Q: The target is the PF03932 family protein CutC, from the Terrabacteria group.

Target sequence: MFLKEIAVENFTHIPALLAAGADRIELNDNLAVGGTTVSRGVMAESTRYIHEKQRSVAVMIRPRGGDFVYNDTEIKIMEADVFSAQELGADAIVTGALTPAGDIDTEAMEQLIAAAAGMDVVFHMAFDAIPVEKQPEALKWLAAHDVVRVLTHGGPLTTPISETLPHLAETIKAAPAGLTILPGGGVTAANAEEIAQTLGVKQLHGTKLITI

Starting minibinder: MDEIIARLSREYGFLYEDARYFYNEDDDYKIYLELAFKYLEKGISDEKIKRVAKRIAKRLIYYFKKYYGGDFTGYEVYFFKEDDDTFVLIILFE

Predicted starting complex, target first:
């Protein structure tokens, strides 16, 4: 058995997904660009509803599509959105920031982690934009800063997950104790059980992990 | 408080056996939360379970402050192993 995290756009399908067995909601706007931060109203009502159903919500903190290299204004926007998530009682934030060289932007991440306060912090698929040879060091940094999960496809999203499984397995082995590797991108109701068994993971992420 | 613990148990993979919540009527500013739980992952290292307990405590403190309010001057967290697979987390709000 594995925990099912469903990535959603806005509130619309949350009730049906929770009734169908979603364990955690990743709350996004604009999934067409990989997910961005929802409005405060969506965040408030979705958090309230999900908690009434005794489930958890991880809120995407991402101001725009495109790359993960943010200027000072964009980091300030993200920080303000983290404060909104905290004020509204969200369970976690999902975020990621990189330098132009593909390293973790440690200054930005430290600021966002501090703002998260009591919420869990999840590093999203910006991880897949980190050069492969730098990924083990990034995992060490994330674990040392009490990030709880890394969402990763194991390679470019254009590569099918069947082909990224070997690298996902390597990432799982490299992850320090206490850091969960969360496979995503191409995980569906049809393949989820096989992926979980193959990788030995207890949590999976997908937009199509539950069909409604 | 039971609903919060239920969410955490689902998220972190533990079964809680006993959760107690006390409000000290003789000292209006002391509140006590005790959680006894079993972690479902077999063979968890002492180092890993300490990190998990710290995260559980952090999340409980966050939710408690948000939903129960009050002017707390601080809190203390205690964590110990009761037997081979049972752990106890205690949070005292001052």
């Amino acid at each position: 058995m594995f925990l099912k995290e469903i990535a959603v756009e806005n509130f619309t399908h949350i009730p049906a997904l929770l009734a169908a067995g979603a364990d955690r909601i990743e709350l996004n706007d604009n999934l067409a660009v990989g997910g961005t931060t929802v409005s405060r109203g969506v965040m408030a009502e979705s958090t309230r509803y999900i908690h009434e159903k005794q489930r958890s919500v991880a809120v995407m903190i991402r101001p725009r599509g495109g790359d993960f290299v943010y200027n000072d204004t964009e980091i300030k926007i993200m920080e303000a959105d983290v404060f909104s998530a905290q004020e509204l009682g969200a369970d976690a934030i999902v975020t990621g920031a990189l330098t132009p060289a593909g390293d973790i932007d440690t200054e930005a991440m430290e600021q966002l982690i501090a703002a998260a306060a009591g919420m869990d912090v999840v590093f999203h698929m910006a991880f897949d934009a980190i050069p492969v040879e730098k990924q083990p060091e990034a995992l060490k940094w994330l674990a040392a800063h009490d990030v709880v999960r890394v969402l990763t496809h194991g390679g470019p999203l254009t590569t099918p997950i069947s082909e990224t499984l070997p690298h996902l397995a390597e990432t799982i082995k490299a992850a320090p104790a206490g850091l969960t590797i969360l496979p995503g991108g191409g995980v569906t109701a049809a393949n989820a059980e096989e992926i979980a068994q193959t990788l030995g993971v207890k949590q999976l992420h997908g937009t199509k992990l539950i069909t409604i | 408080m039971d609903e919060i613990i239920a969410r955490l148990s689902r998220e972190y993979g533990f079964l809680y056996e006993d959760a107690r919540y006390f409000y000290n009527e003789d000292d209006d500013y002391k509140i006590y939360l005790e959680l006894a739980f079993k972690y479902l992952e077999k063979g968890i290292s002492d180092e890993k379970i300490k990190r998990v307990a710290k995260r559980i405590a952090k999340r409980l403190i966050y939710y408690f402050k948000k939903y129960y309010g009050g002017d707390f001057t601080g809190y203390e967290v205690y964590f110990f192993k009761e037997d081979d697979d049972t752990f106890v987390l205690i949070i005292l709000f001052e």

A: Every structure and every effect on binding described here is computed, not measured.

Q: What does I4H do?

A: Binder Ile4, in helix 1, has no lasting contact with the target. The variant comes out far behind the starting design in the prediction and cannot be placed reliably on CutC. Contacts do not explain this, though isoleucine may support the binder's fold. The starting design remains the reference, the design to build on and compare against.

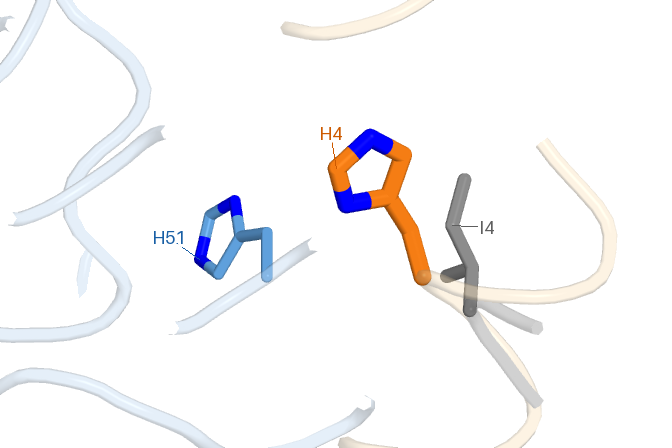
I4H near target His51, with the old side chain in gray, the new in orange and the target in blue. Here and below, any dashes link polar atoms that lie close in one sampled model; the text follows the consensus of the predictions, so the two can differ.

Q: What about Y63H+K66R?

A: In helix 2, binder Tyr63 hydrogen-bonds to target Asp91, while Lys66 bonds to the backbone of target Gln86 and Glu87 and rests on Gly89. This variant is a better predicted binder and becomes the reference. His63 keeps the hydrogen bond and also packs against target Asp91. Arg66 bonds to the Glu87 backbone and lies along target Leu88 and Gly89. The pair may fit this helix end and loop more closely, but neither replacement can take sole credit.

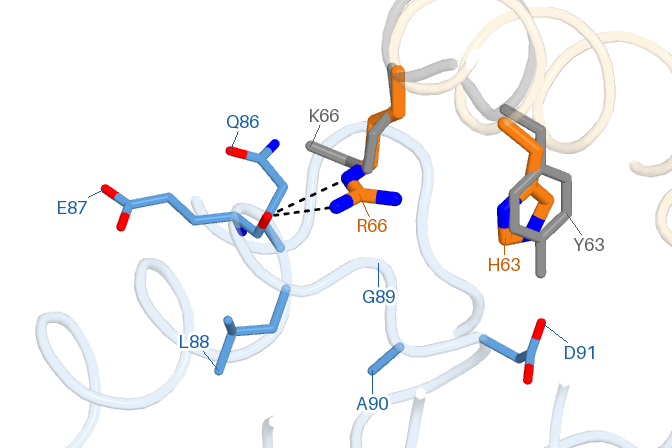
Y63H+K66R with target residues Gln86 through Asp91.

Q: How does E3L+K48N+R59N+Y62H fare?

A: Binder Glu3 grazes target His51 and Gln54, and Lys48 has no regular partner. Arg59 forms salt bridges with target Asp91 and Asp120. Tyr62 bonds to the backbone of target Gln86 and Ala90 and covers Gly89, Gly118 and Met119. The prediction puts the variant far behind, with no dependable binding arrangement. Losing Arg59's charge and Tyr62's reach is a plausible cause.

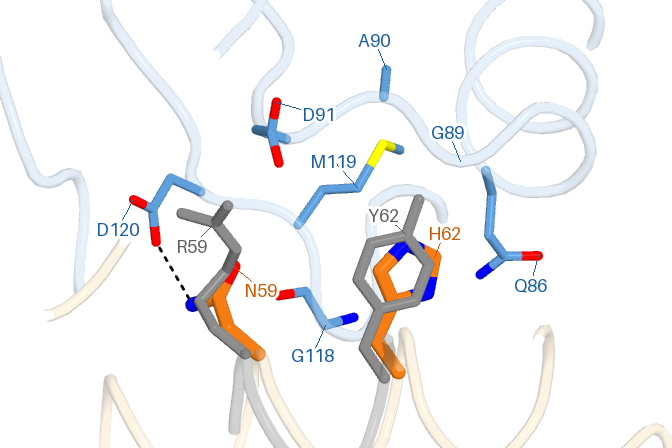
R59N+Y62H with target Gln86, Asp91, Met119 and Asp120.

Q: And A6E+K58V?

A: Binder Ala6 sits against target Gln54, and Lys58 touches target Gly118 and pairs with Asp146. The result is a poorer predicted binder. It docks differently, and neither new residue keeps hold of the target. The lost salt bridge may contribute.

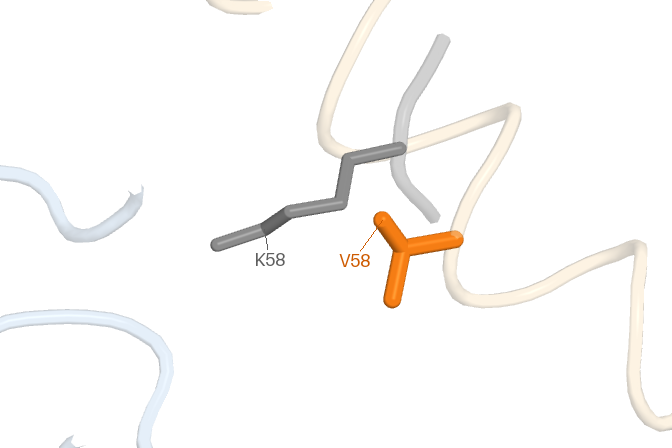
K58V, with the old binder overlaid on the new pose.

Q: What happens with Y12K+R59Y?

A: Binder Tyr12 hydrogen-bonds to target Asp120, which Arg59 engages along with Asp91. This variant falls far behind in the prediction, and its placement is uncertain. Tyrosine cannot supply arginine's charge, and a lysine at position 12 apparently does not compensate.

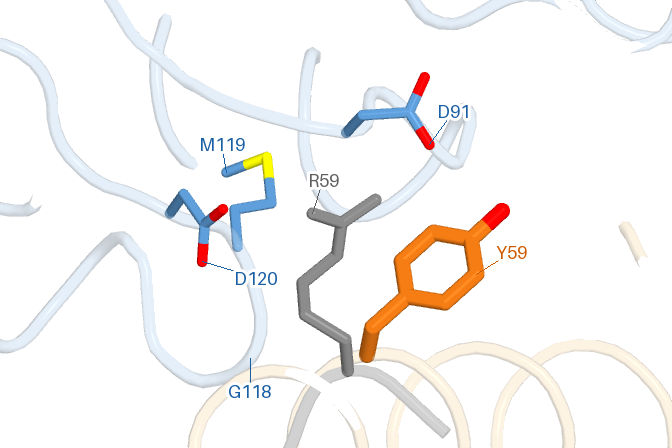
R59Y overlaid on the earlier pose, with target Asp91, Gly118, Met119 and Asp120.

Q: What about E3A+R51Q+R59Y+H63Q?

A: Binder Glu3 brushes target His51 and Gln54, Arg51 rests on target Gly178, Arg59 bridges the same aspartates, and His63 bonds to target Asp91. It is a much poorer predicted binder, without a reliable pose. Removing positive charge opposite an acidic surface is a likely reason, though no replacement is isolated.

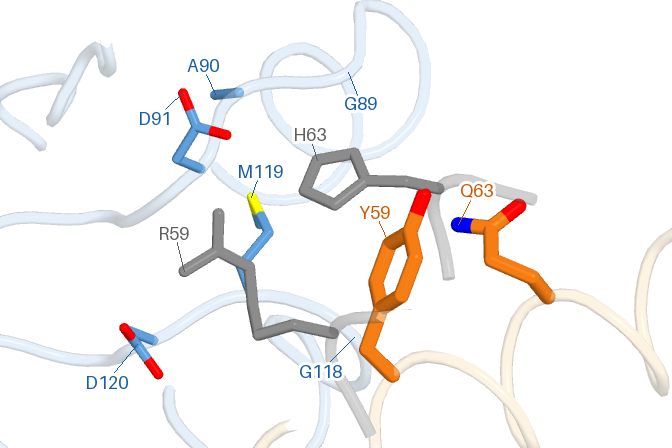
R59Y+H63Q with target Gly89 to Asp91 and Gly118 to Asp120.

Q: What does R55H do?

A: Binder Arg55 forms a salt bridge with target Asp146, touches Val148 and bonds to the Gly178 backbone. The variant comes out ahead in the prediction and is the new reference. His55 gives up the salt bridge and packs against target Asp146 and Val148. Elsewhere, binder Glu11 gains a hydrogen bond to target Ser56, and binder Glu47 meets target Ala177. The compact ring may let both helices settle more favorably.

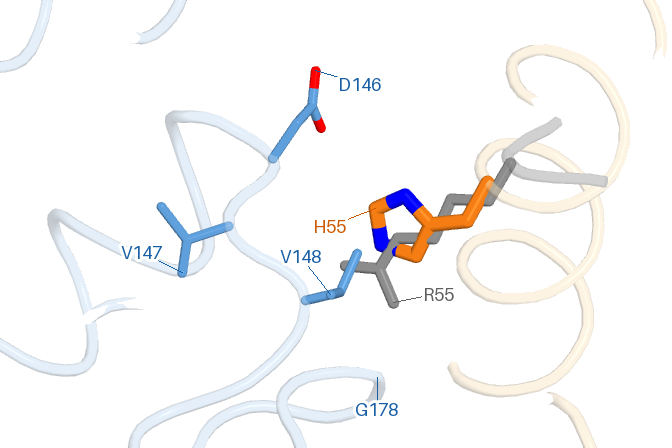
R55H with target Asp146, Val147, Val148 and Gly178.

Q: How about R10Q+E47I+K48L+R66K?

A: Binder Arg10 pairs with target Asp23, close to the target's Arg55. Binder Glu47 rests on target Ala177, Lys48 skims that loop, and Arg66 holds target Glu87 and Gly89. The variant lands far behind in the prediction. Gln10 offers Asp23 only a hydrogen bond, Ile47 loses contact and Leu48 grazes target Gly178. Lys66 bonds to the backbone of target Gln86 instead. Several small losses may add up.

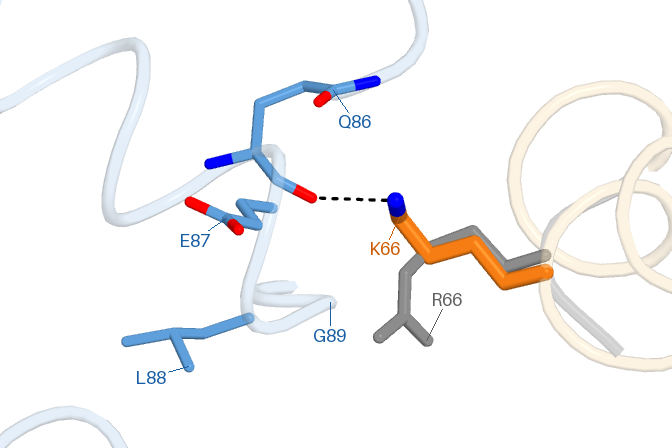
R66K with target Gln86, Glu87, Leu88 and Gly89.

Q: And R51W+K54H+H55F+K58L?

A: Binder Arg51 bonds to the backbone of target Ala143 and Ala177. Target Asp146 pairs with binder Lys54, supports His55 and is lightly touched by Lys58. This is a far poorer predicted binder, with no trustworthy pose. The largely uncharged, greasier replacements probably suit an aspartate and exposed backbone oxygens badly.

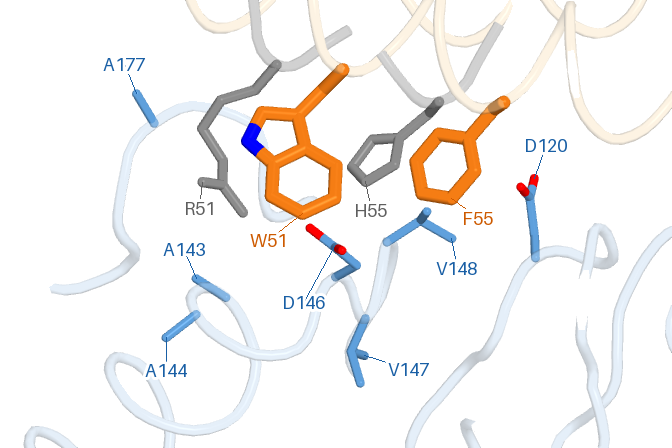
R51W+H55F overlaid on the earlier pose, with target Ala143, Asp146, Val148 and Ala177.

Q: What comes of E11D+R66Y?

A: Binder Glu11 bonds to target Ser56 but lies near the like charges of Asp91 and Asp120. Binder Arg66 bonds to the backbone of target Glu87. The prediction leaves this variant far behind. Asp11 keeps the Ser56 bond, adding a salt bridge to target Arg24 and a bond from its own backbone to target Gln203. Tyr66 hardly reaches target Gln86, so the loss of Arg66 looks the likelier cause.

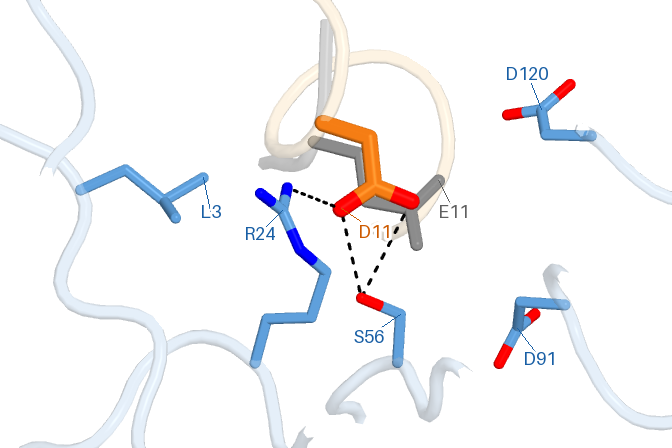
E11D with target Arg24, Ser56, Asp91 and Asp120.

Q: What about R7F+R66K?

A: Binder Arg7 lies across target His51, Gln54 and Arg55 and pairs with Asp91, while Arg66 holds target Glu87 and Gly89. The variant is a much poorer predicted binder. Phe7 packs against target Asp23, Arg55 and Ser56 but cannot form the salt bridge, and Lys66 makes no lasting contact. Either loss could matter.

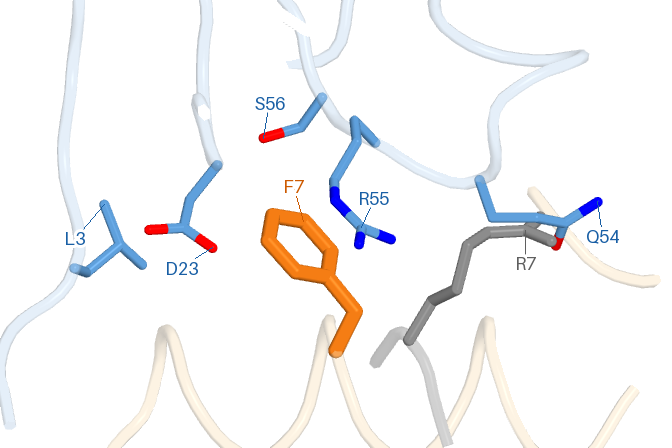
R7F, with the old binder overlaid on the new pose, beside target Asp23, Gln54, Arg55 and Ser56.

Q: How does E3N+R10K+H55R+R59T do?

A: Binder Glu3 grazes target His51, Arg10 pairs with target Asp23, His55 rests on target Asp146 and Val148, and Arg59 bridges target Asp91 and Asp120. It comes out far behind in the prediction. Asn3 bonds to target Gln54 and Lys10 keeps the Asp23 pairing, but the restored Arg55 touches only Val148, and Thr59 merely brushes target Gly118. A short, neutral residue at position 59 is probably the main cost.

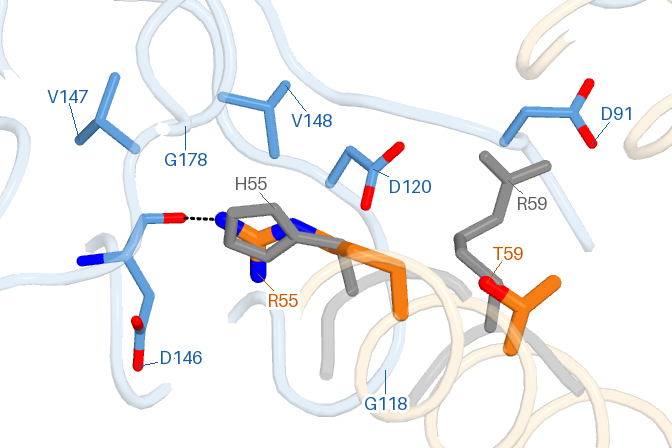
H55R+R59T with target Asp91, Asp120, Asp146 and Val148.

Q: And E11D+A19V+I31K+R51K?

A: Binder Glu11 bonds to target Ser56, and Arg51 to the backbone of target Ala143 and Ala177. Ala19 and Ile31, in the binder's strands, have no regular target partners. This variant is a better predicted binder and takes over as the reference. Asp11 again engages target Arg24, Ser56 and Gln203. Lys51 keeps the Ala143 bond and gains a salt bridge to target Asp146, while Val19 and Lys31 stay off the interface. Improved charge pairing may explain the gain, which also supports blaming R66Y in the earlier E11D variant.

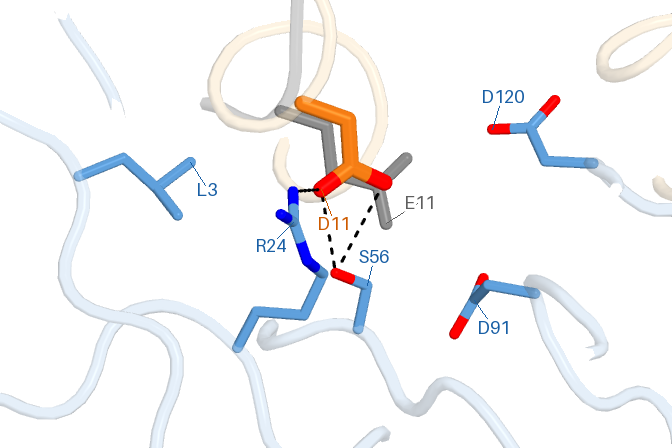
E11D with target Leu3, Arg24, Ser56, Asp91 and Asp120.

Q: What does E3M+Y12F+K54E+R59Q do?

A: Binder Glu3 touches target Gln54, Tyr12 bonds to target Asp120, Lys54 pairs with target Asp146, and Arg59 with target Asp91 and Asp120. The prediction places it far behind. Met3 rests on target Glu52, Phe12 and Glu54 lose contact, and Gln59 hydrogen-bonds to Asp120 and the backbone of target Asp91 and Gly118. Neutral hydrogen bonds seem unable to make up for the missing salt bridges and hydroxyl.

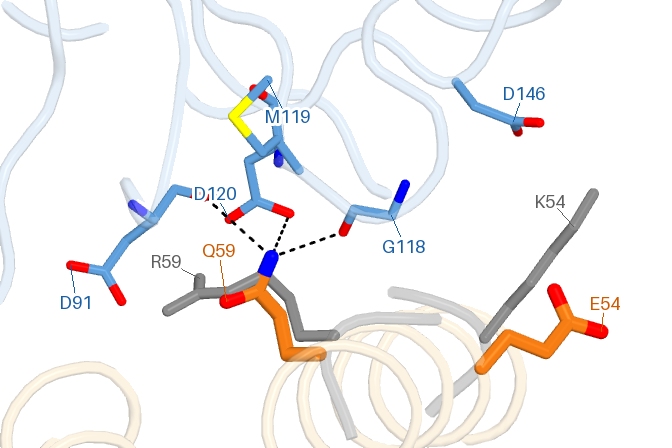
K54E+R59Q with target Asp91, Gly118, Asp120 and Asp146.

Q: What about A6G+Y62L+R66L+D84E?

A: Binder Ala6 skims target Gln54, and Asp84, in a binder loop, has no stable contact. Tyr62 and Arg66 bond to the target backbone at Gln86, Glu87 and Ala90. The variant is a poorer predicted binder. Leu62 still packs against target Gln86, Gly118 and Met119, Leu66 only grazes Gln86, and Gly6 and Glu84 have no partners. Leucine side chains cannot hydrogen-bond, which probably accounts for some of the loss.

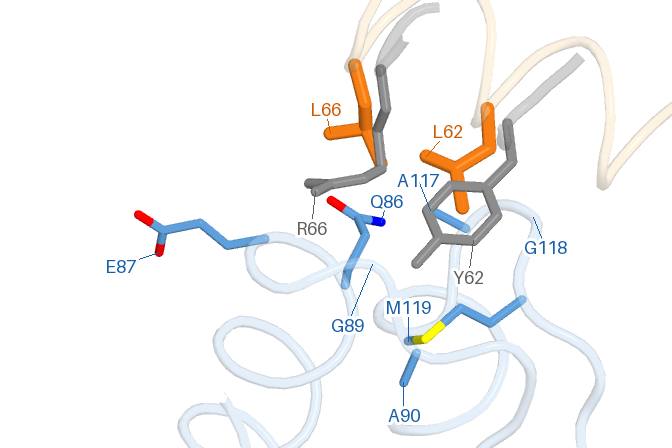
Y62L+R66L with target Gln86, Glu87, Ala90, Gly118 and Met119.

Q: Which design is best overall?

A: The one carrying Y63H+K66R, R55H and E11D+A19V+I31K+R51K, which comes out far ahead of the start in the prediction.

Its sequence: MDEIIARLSRDYGFLYEDVRYFYNEDDDYKKYLELAFKYLEKGISDEKIKKVAKHIAKRLIYHFKRYYGGDFTGYEVYFFKEDDDTFVLIILFE

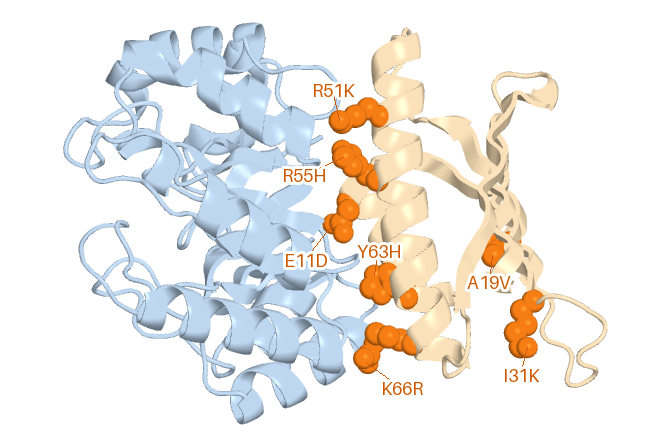
The final complex, with the target in pale blue, the binder in pale orange and side chains that differ from the start as orange spheres.

Q: What does this target want from a binder?

A: The predictions favor positive side chains facing its acidic loops: binder Arg59 at target Asp91 and Asp120, Arg7 at Asp91, and Lys51 and Lys54 at target Asp146. They also favor hydrogen-bond donors with reach: binder Tyr12 at Asp120, and Tyr62 and Arg66 along the target backbone from Gln86 to Ala90. Compact residues suit other sites, with histidine at binder positions 55 and 63, and aspartate at 11 facing target Arg24. Of these preferences, only His55 rests on an isolated replacement.

The predictions argue against replacing Arg59 or Arg66, since every variant that does so falls behind, and against trading polar contacts for hydrophobic bulk. They also favor keeping binder Ile4 over histidine, even though it has no lasting contact with the target.